Engineer: This site mixes a hydrophobic patch, an exposed loop backbone and a cluster of acidic side chains. How does one antibody Fv satisfy all three? The target is an aspartyl/asparaginyl beta-hydroxylase domain-containing protein from Sphingomonadaceae.

Target sequence: MPPFTAIAEGLDVAPALADLAAHPEYWISPNANALLEIPLLSGDYARELQADLPRLWALVDTALACAARAGDSGTLAYCRVGLIPPGAGIPPHFDGIDGVTVRRYQLALVSDPGVALTVGGETKCPNPGECWQIDVSQMHSVTNGSGADRITLLFDTRVV

Starting design: VH: QVQLQQSGPELVKPGASVKISCKASGYSKTSSQTNWVKQRPGQGLEWIGRIKPRKGKTNYSEKFKGKATLTADKSSSTAYMHLSSLTSVDSAVYFCAREAVSIKIFIKTVYWGQGTSVTVSS VL: DILLTQSPAILSVSPGERVSLSCRASQSVGNNVHWYQQRTNGSPRPLIKYYNMLDSGIPSRFSGSGSGTDFTLNINSVESEDIADYFCQQSLKRLWTFGAGTKLELK

Co-folded model of the target and the binder:
């Protein structure tokens, strides 16, 4: 499986960003890392998030439709927004996702020059509005060398 | 810079009510919600509750349910707190606080009003 | 109900000293602890958000550490302008809880 498979580009992310900017109270820091997240699907506040972040959820629906047109027959099984502050990152690691039964996607919301997403030795700085399927069974990492937050919508699909 | 201007000091008798205002200036409407905090003289900070600008949804600390009522006027960027049935334990400074984000930094900062002194004297 | 316990209640220091202020939560709050400075007759001023992130314009002598239930605010070289009350706050489940504060004073 290639490290990156293009799913969409040029998606309009501005409405989703406006929702996130209006609701900074939803960012949580789950553990020892400097990363923040908003769990959209399985968090304590999932129902409230649907009411408060409707344009973010509309973008999720659009991204799922793009994945379906690219051949994904799965349904949404995991969804969150991740935030990596300037100078932070996620060290190299593997995930237990096979890319067939469960597929992982990243949709860039904020991704300024200096962001580096590395998967299987291939590095990209995705533009806002680009959605990629990534092969997380390969070694992957993220660094945010930009002066802005890196904000990414992460979602998985599962074939039942 | 966001600035929050609160209404002036209140001196009232037991059993009265007061309404405190908190007006934002120099701020975009990306400010999501207004929190209210009580501080008695020489004491710590107590969270009263919050009001979200969209649809006026509120959350209250259990201690302040029935005591505080939060409202907002979106057209004037002003939040209000009504305190009812005042007694001496309600004598405190009351702060409003708003969460805001910058252009490229989505992690909030919190802006505080100057405080409103409420004194309940018998 | 999450209780935040700050210690010590009062800390007397000389300028240039390193200080550490403790905040302990009654149950895990992850990294969702924030620190505020409040000078006499002033409003709370944000210092640290999400346990270790300096707020904008805060001097680098301030830092935060910890996780879960135990959090620390550090001032690596106290200046006279740092004389204030310091409060920790948790925001897990979007409810705000404050500690009782630590008063920092000069010897």
């Amino acid at each position: 499986m290639p490290p990156f498979t293009a799913i969409a580009e040029g998606l309009d992310v501005a409405p989703a960003l406006a929702d996130l900017a209006a609701h900074p109270e939803y960012w949580i820091s789950p553990n020892a890392n400097a990363l923040l997240e908003i769990p959209l699907l399985s968090g304590d506040y999932a129902r409230e998030l649907q009411a408060d972040l409707p344009r973010l959820w509309a973008l999720v629906d659009t991204a799922l439709a793009c994945a379906a047109r690219a051949g994904d027959s799965g349904t949404l099984a995991y969804c969150r927004v991740g935030l990596i502050p300037p100078g932070a990152g996620i060290p190299p690691h593997f995930d237990g996702i096979d890319g067939v039964t469960v597929r992982r996607y990243q949709l860039a919301l904020v991704s300024d020059p200096g962001v580096a997403l590395t998967v299987g030795g291939e590095t990209k700085c995705p533009n806002p509005g680009e959605c990629w399927q990534i092969d997380v069974s390969q070694m992957h990492s993220v660094t945010n060398g930009s002066g802005a937050d890196r904000i990414t919508l992460l979602f998985d699909t599962r074939v039942v | 810079q966001v600035q929050l201007q609160q209404s002036g000091p209140e001196l009232v008798k037991p059993g009265a009510s007061v309404k405190i205002s908190c007006k934002a200036s120099g701020y975009s409407k990306t400010s999501s919600q207004t929190n209210w905090v009580k501080q008695r003289p020489g004491q710590g900070l107590e969270w009263i509750g919050r009001i979200k600008p969209r649809k006026g949804k509120t959350n209250y600390s259990e201690k302040f349910k029935g005591k505080a009522t939060l409202t907002a006027d979106k057209s004037s960027s002003t939040a209000y707190m009504h305190l009812s049935s005042l007694t001496s334990v309600d004598s405190a400074v009351y702060f409003c606080a708003r969460e805001a984000v910058s252009i490229k930094i989505f992690i909030k900062t919190v802006y505080w009003g100057q405080g409103t002194s409420v004194t309940v004297s018998s | 109900d999450i209780l935040l316990t700050q210690s010590p209640a009062i800390l007397s220091v000389s300028p240039g000293e390193r200080v550490s202020l403790s905040c302990r939560a009654s149950q895990s709050v992850g990294n969702n602890v924030h620190w505020y400075q409040q000078r006499t007759n002033g409003s709370p001023r944000p210092l640290i958000k999400y346990y270790n992130m300096l707020d904008s314009g805060i001097p680098s002598r301030f830092s935060g550490s910890g996780s879960g239930t135990d959090f620390t605010l550090n001032i690596n070289s106290v200046e006279s302008e740092d004389i204030a009350d310091y409060f920790c706050q948790q925001s897990l489940k979007r409810l705000w809880t404050f500690g009782a504060g630590t008063k920092l004073e000069l010897k």

Analyst: The structures and outcomes here are all computed, with no binding measurements behind them. Numbering is sequential along each chain; binder residues are marked heavy or light, and the rest are the target's. Initially, heavy F106 and heavy I107 cover the hydrophobic patch. Light N31, light N32 and light Y50 hydrogen-bond to the loop backbone around W27 and S29, while heavy K52 and light R94 pair with the acids D52 and E48.

Engineer: True or false: heavy I105->M, heavy I107->V and light N31->G together strengthen binding.

Analyst: False; predicted binding gets much weaker. In CDR-H3, heavy I105 only grazes D149, but heavy I107 rests against L36 and L83. Light N31, in CDR-L1, hydrogen-bonds to target S29 and N31. Shortening two contacting side chains may loosen both patches, but the mutant has no reliable pose to inspect. The start remains the working design.

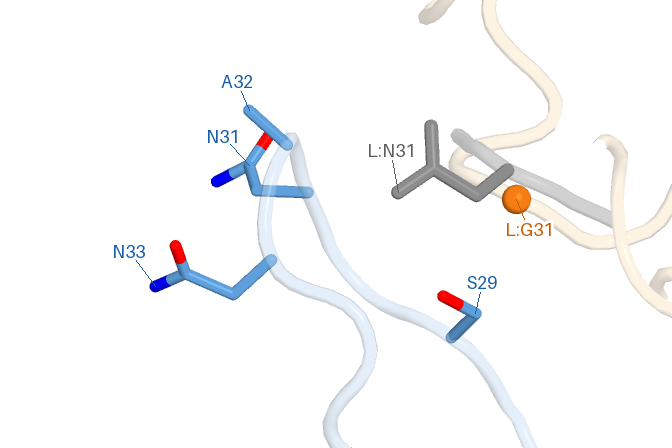
Light N31->G is overlaid on the earlier pose beside target S29, N31, A32 and N33, with the old side chain gray, the new orange and the target blue. The close-ups each come from a single predicted structure, whose polar contacts are dashed; only those that persist from model to model count as bonds in the text.

Engineer: Do heavy S32->T, heavy K104->L and light N32->A tend to improve or spoil binding?

Analyst: They are predicted to spoil it badly. Heavy S32 normally touches P24, heavy K104 forms a salt bridge with D112, and light N32 bonds to the S29 backbone. Leucine and alanine side chains cannot supply those polar interactions, which may be why the mutant finds no settled placement.

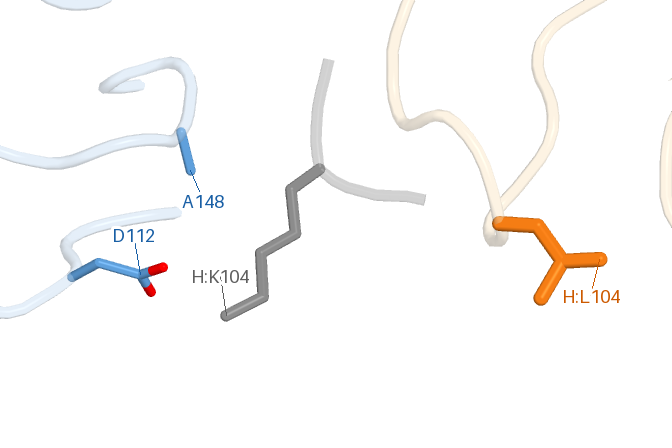
Heavy K104->L is overlaid on the earlier pose near target D112 and A148.

Engineer: Predict the consequence of heavy I105->S and heavy F106->W for target engagement.

Analyst: Stronger engagement is expected, and this becomes the working design. The tryptophan keeps phenylalanine's contacts with L17, L20, A21 and I151 and its backbone hydrogen bond to D149, then adds packing against target V110 and D149. The larger ring plausibly fills the patch better. Heavy S105 still only skims D149, though its contribution cannot be separated.

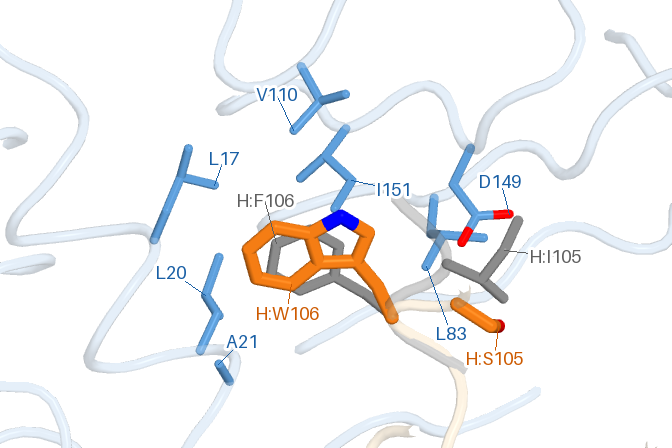
Heavy F106->W and heavy I105->S appear with target L17, L20, A21, L83, V110, D149 and I151.

Engineer: True or false: heavy T30->I with light Y50->D strengthens binding.

Analyst: False; modelled binding is far weaker, with no dependable pose. In the working design, heavy T30 touches A22, while light Y50 of CDR-L2 lies across W27, I28, S29 and L36 and bonds to the W27 backbone. A short, charged aspartate probably suits that largely nonpolar surface poorly.

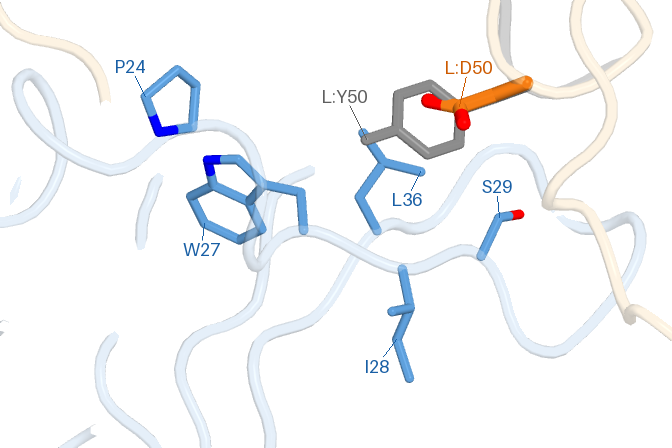
Light Y50->D is overlaid on the earlier pose among target P24, W27, I28, S29 and L36.

Engineer: Tell me whether heavy K57->R with heavy V110->I tends to help or harm binding.

Analyst: It seems to do neither in the predictions, so neither substitution is kept. Heavy K57, in CDR-H2, has no lasting contact, whereas arginine reaches E48 and D52. Heavy position 110 makes no steady contact either way. The new salt bridges may only just repay the cost of shedding water.

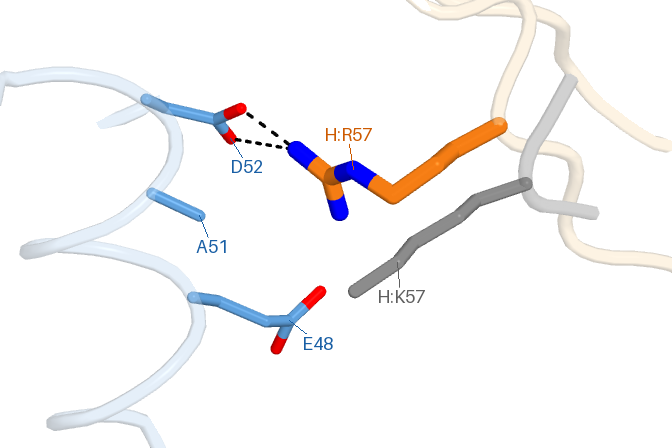
Heavy K57->R is shown with target E48, A51 and D52.

Engineer: What happens to engagement with heavy V101->F, heavy K108->F and light N31->S?

Analyst: Much weaker engagement is predicted. Heavy V101 and heavy K108 both sit against P24, and light N31 pairs backbone to backbone with S29. Two new rings may crowd the proline, but the mutant's placement is too uncertain to confirm that.

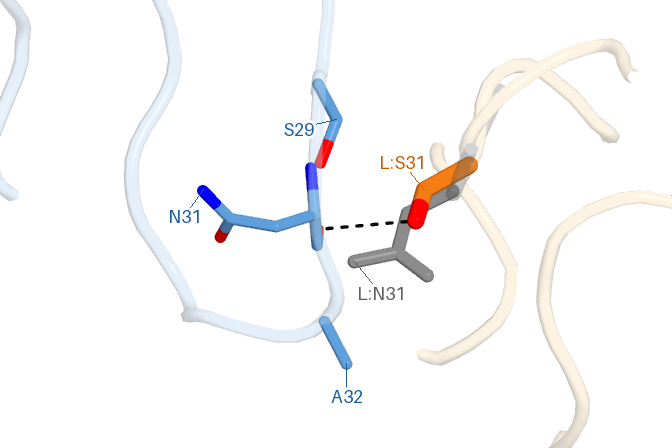
Light N31->S is shown beside target S29, N31 and A32.

Engineer: True or false: heavy W106->L with light G30->Y strengthens binding.

Analyst: False; computed binding gets weaker. Leucine retains L20, A21 and I151 but loses target L17, V110 and D149, and its backbone hydrogen bond moves to W27. Light Y30 leans on P30, which glycine only brushes. That gain apparently cannot offset the thinner hydrophobic coverage, and the working design keeps its tryptophan.

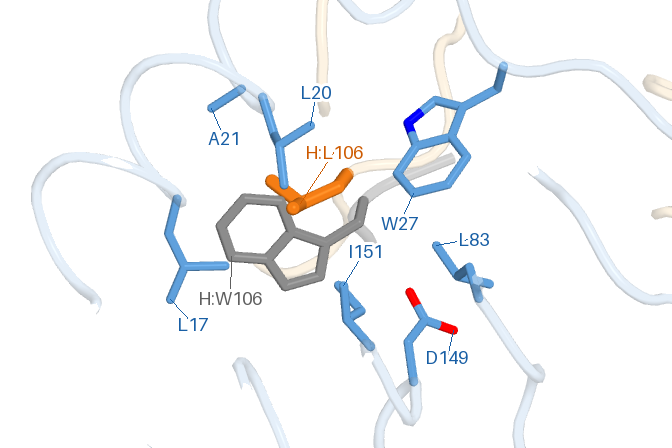
Heavy W106->L appears with target L17, L20, A21, W27, L83, D149 and I151.

Engineer: Would heavy K108->W, light N32->S and light R94->V improve or spoil binding?

Analyst: They are expected to spoil it severely. The original residues span the site: heavy K108 meets P24, light N32 holds I28 and S29, and light R94 of CDR-L3 lies against Y26 and Y45 while pairing with E48. Valine cannot make that salt bridge, and serine may be too short for the loop. No clear pose emerges to apportion blame.

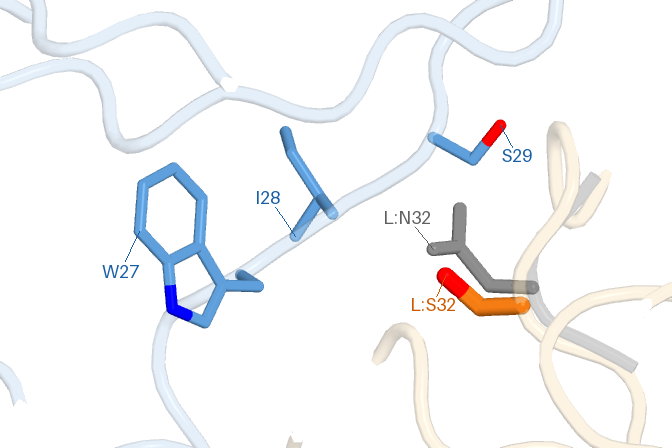
Light N32->S is overlaid on the earlier pose beside target W27, I28 and S29.

Engineer: Predict how heavy Q33->V, heavy K57->R and light V29->I affect engagement.

Analyst: Predicted engagement is stronger, and all three enter the working design. Heavy V33, in CDR-H1, touches E25 as glutamine does, heavy R57 gains a salt bridge to D52, and light position 29 still lacks a steady contact. Heavy P53 also comes against H23. Since the arginine brings no clear gain in its earlier pairing, the other substitutions may help by shaping the loops.

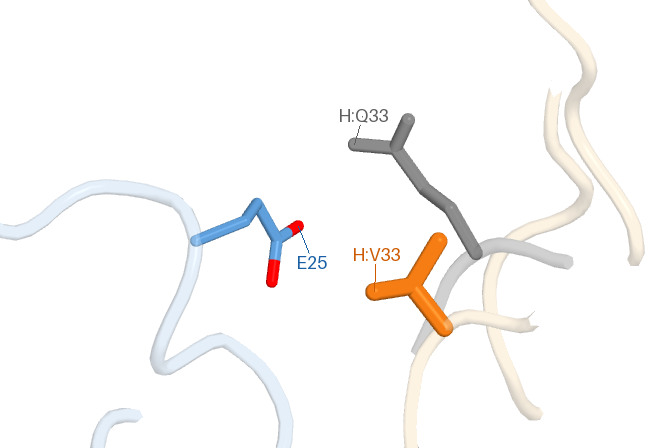
Heavy Q33->V is shown next to target E25.

Engineer: True or false: light N31->G with light Y51->A strengthens binding.

Analyst: True, modelled binding improves, and both are carried forward. Glycine gives up packing against S29 but preserves the backbone-to-backbone bond, which needs no side chain. Light position 51 only grazes A32 before and after, while light N52 gains a bond to the A32 backbone. Less bulk may let the loops settle together. The glycine's earlier poor result may therefore reflect its companion substitutions or the different background.

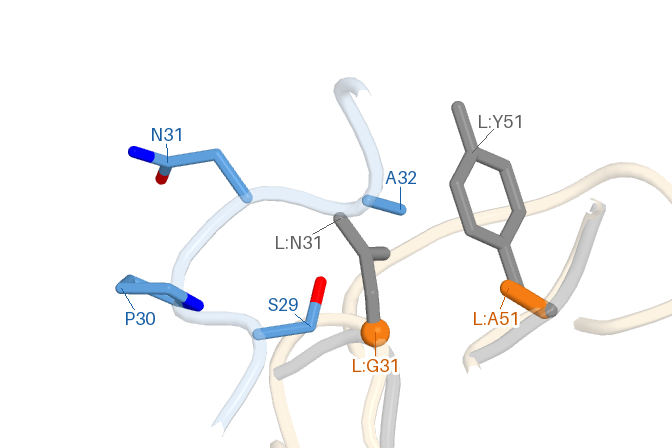
Light N31->G and light Y51->A appear with target S29, P30, N31 and A32.

Engineer: Do heavy S32->D, light N32->S and light Y50->T tend to improve or spoil binding?

Analyst: They spoil it greatly in the predictions, leaving no trustworthy pose. Heavy S32 hardly reaches A22, but light N32 and light Y50 both cover I28 and S29 and hydrogen-bond to the loop backbone. Serine and threonine can form hydrogen bonds too, yet probably lack the reach and surface needed here.

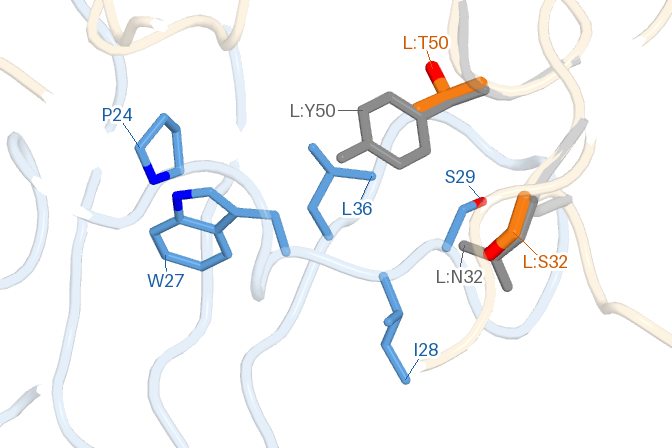
Light Y50->T and light N32->S are overlaid on the earlier pose with target P24, W27, I28, S29 and L36.

Engineer: Predict the consequence of heavy K52->D and heavy P53->L.

Analyst: Essentially no change in engagement is expected, so the working design stands. Heavy K52 bonds to Y26 and pairs with target D52; aspartate instead puts like charges together. Leucine loses proline's contact with H23, and heavy R54 releases target D19 and D52. New contacts may compensate: heavy S31 meets P24, heavy S32 bonds to A22, and heavy K55 bonds to A51.

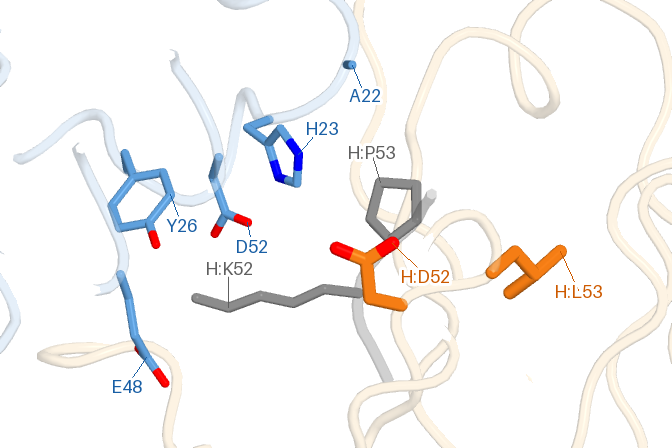
Heavy K52->D and heavy P53->L appear with target A22, H23, Y26, E48 and D52.

Engineer: True or false: heavy V101->F with heavy S105->E strengthens binding.

Analyst: False; predicted binding falls sharply. Phenylalanine keeps valine's contacts with A21 and P24 and adds W27, while light M53 loses L36. Heavy position 105 remains at the fringe of D149. The contacts do not explain so large a drop, though crowding by the ring or repulsion between the acids could contribute.

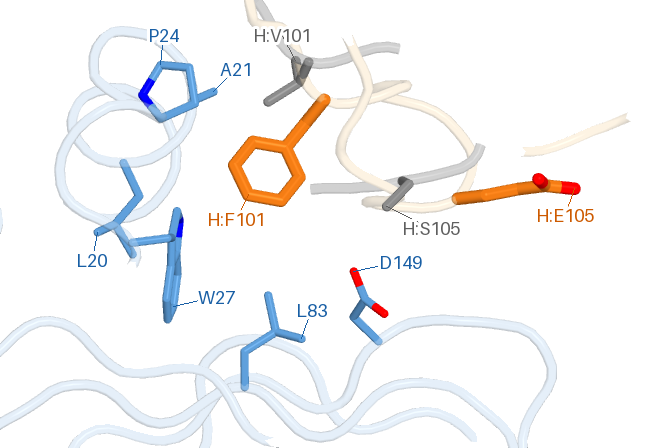
Heavy V101->F and heavy S105->E appear with target L20, A21, P24, W27, L83 and D149.

Engineer: Tell me whether heavy S31->R, light G31->W and light R94->K help or harm binding.

Analyst: They are computed to harm it greatly. Heavy R31 turns a glancing contact with A22 into packing and a backbone bond, light W31 keeps the S29 bond and adds packing there and at A32, and light K94 preserves the E48 salt bridge. However, heavy P53 loses H23, and heavy R54 loses D19 and D52. Added bulk may shift the binder unfavorably, but similar losses are tolerated in another mutant, so the cause is unclear.

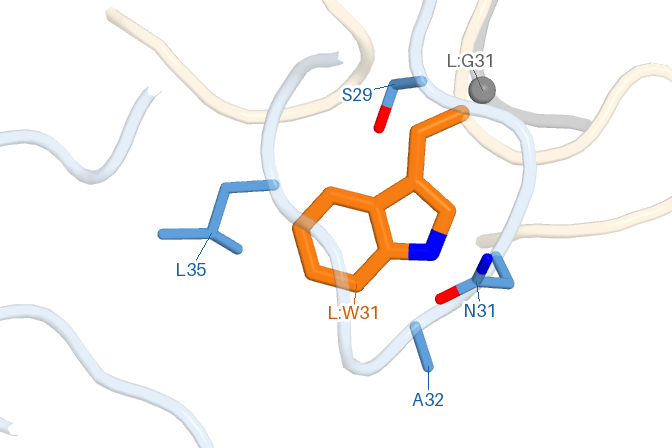
Light G31->W is shown with target S29, N31, A32 and L35.

Engineer: What follows for engagement from heavy S105->L, light K93->S and light R94->N?

Analyst: Weaker engagement is predicted, and the mutant is dropped. Heavy position 105 and light position 93 only brush D149 and Y45, respectively, before and after. Light N94 still rests on Y45 but replaces arginine's salt bridge to E48 with a hydrogen bond. Losing that charge is a plausible cause, even though heavy K52 picks up E25.

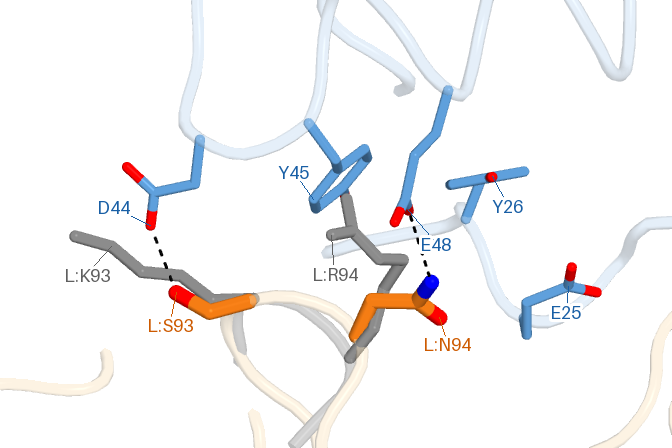
Light R94->N and light K93->S appear with target E25, Y26, D44, Y45 and E48.

Engineer: Which design comes out best overall?

Analyst: The one carrying heavy Q33->V, heavy K57->R, heavy I105->S, heavy F106->W, light V29->I, light N31->G and light Y51->A. It is predicted to bind far better than the start, with a confidently modelled interface.

Final design: VH: QVQLQQSGPELVKPGASVKISCKASGYSKTSSVTNWVKQRPGQGLEWIGRIKPRKGRTNYSEKFKGKATLTADKSSSTAYMHLSSLTSVDSAVYFCAREAVSIKSWIKTVYWGQGTSVTVSS VL: DILLTQSPAILSVSPGERVSLSCRASQSIGGNVHWYQQRTNGSPRPLIKYANMLDSGIPSRFSGSGSGTDFTLNINSVESEDIADYFCQQSLKRLWTFGAGTKLELK

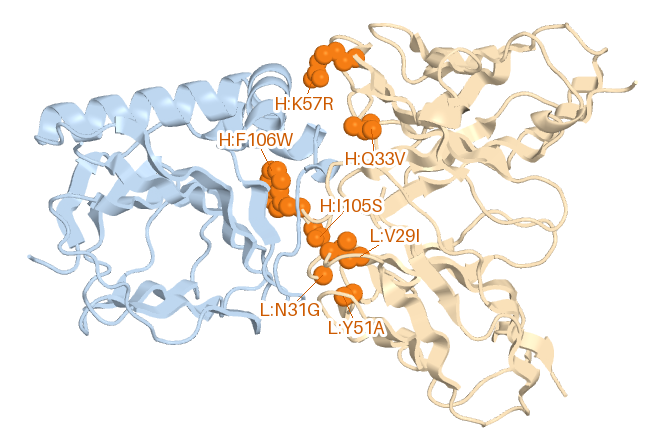
The whole final complex shows the target in pale blue, the binder in pale orange and the side chains that differ from the start as orange spheres.

Engineer: What does this target want from a binder?

Analyst: The predictions favor a large aromatic at heavy 106, with tryptophan covering the patch around L17, L20 and I151, supported by aliphatic heavy V101 and heavy I107. Along the target loop, they favor light N32 and light Y50, which combine packing with bonds to its backbone, and small residues at light 31 and light 51. Facing the acids, they favor light R94 at E48 and a basic CDR-H2 near D19 and D52, although heavy K52 appears replaceable.

They disfavor shortening light N32 or light Y50, putting aromatics at heavy 101 or heavy 108, and removing the charge at light 94. Every mutant combines substitutions, so these individual preferences remain inferences. Extra contacts alone are a poor guide: the favored designs engage the hydrophobic patch, the loop backbone and the acids together.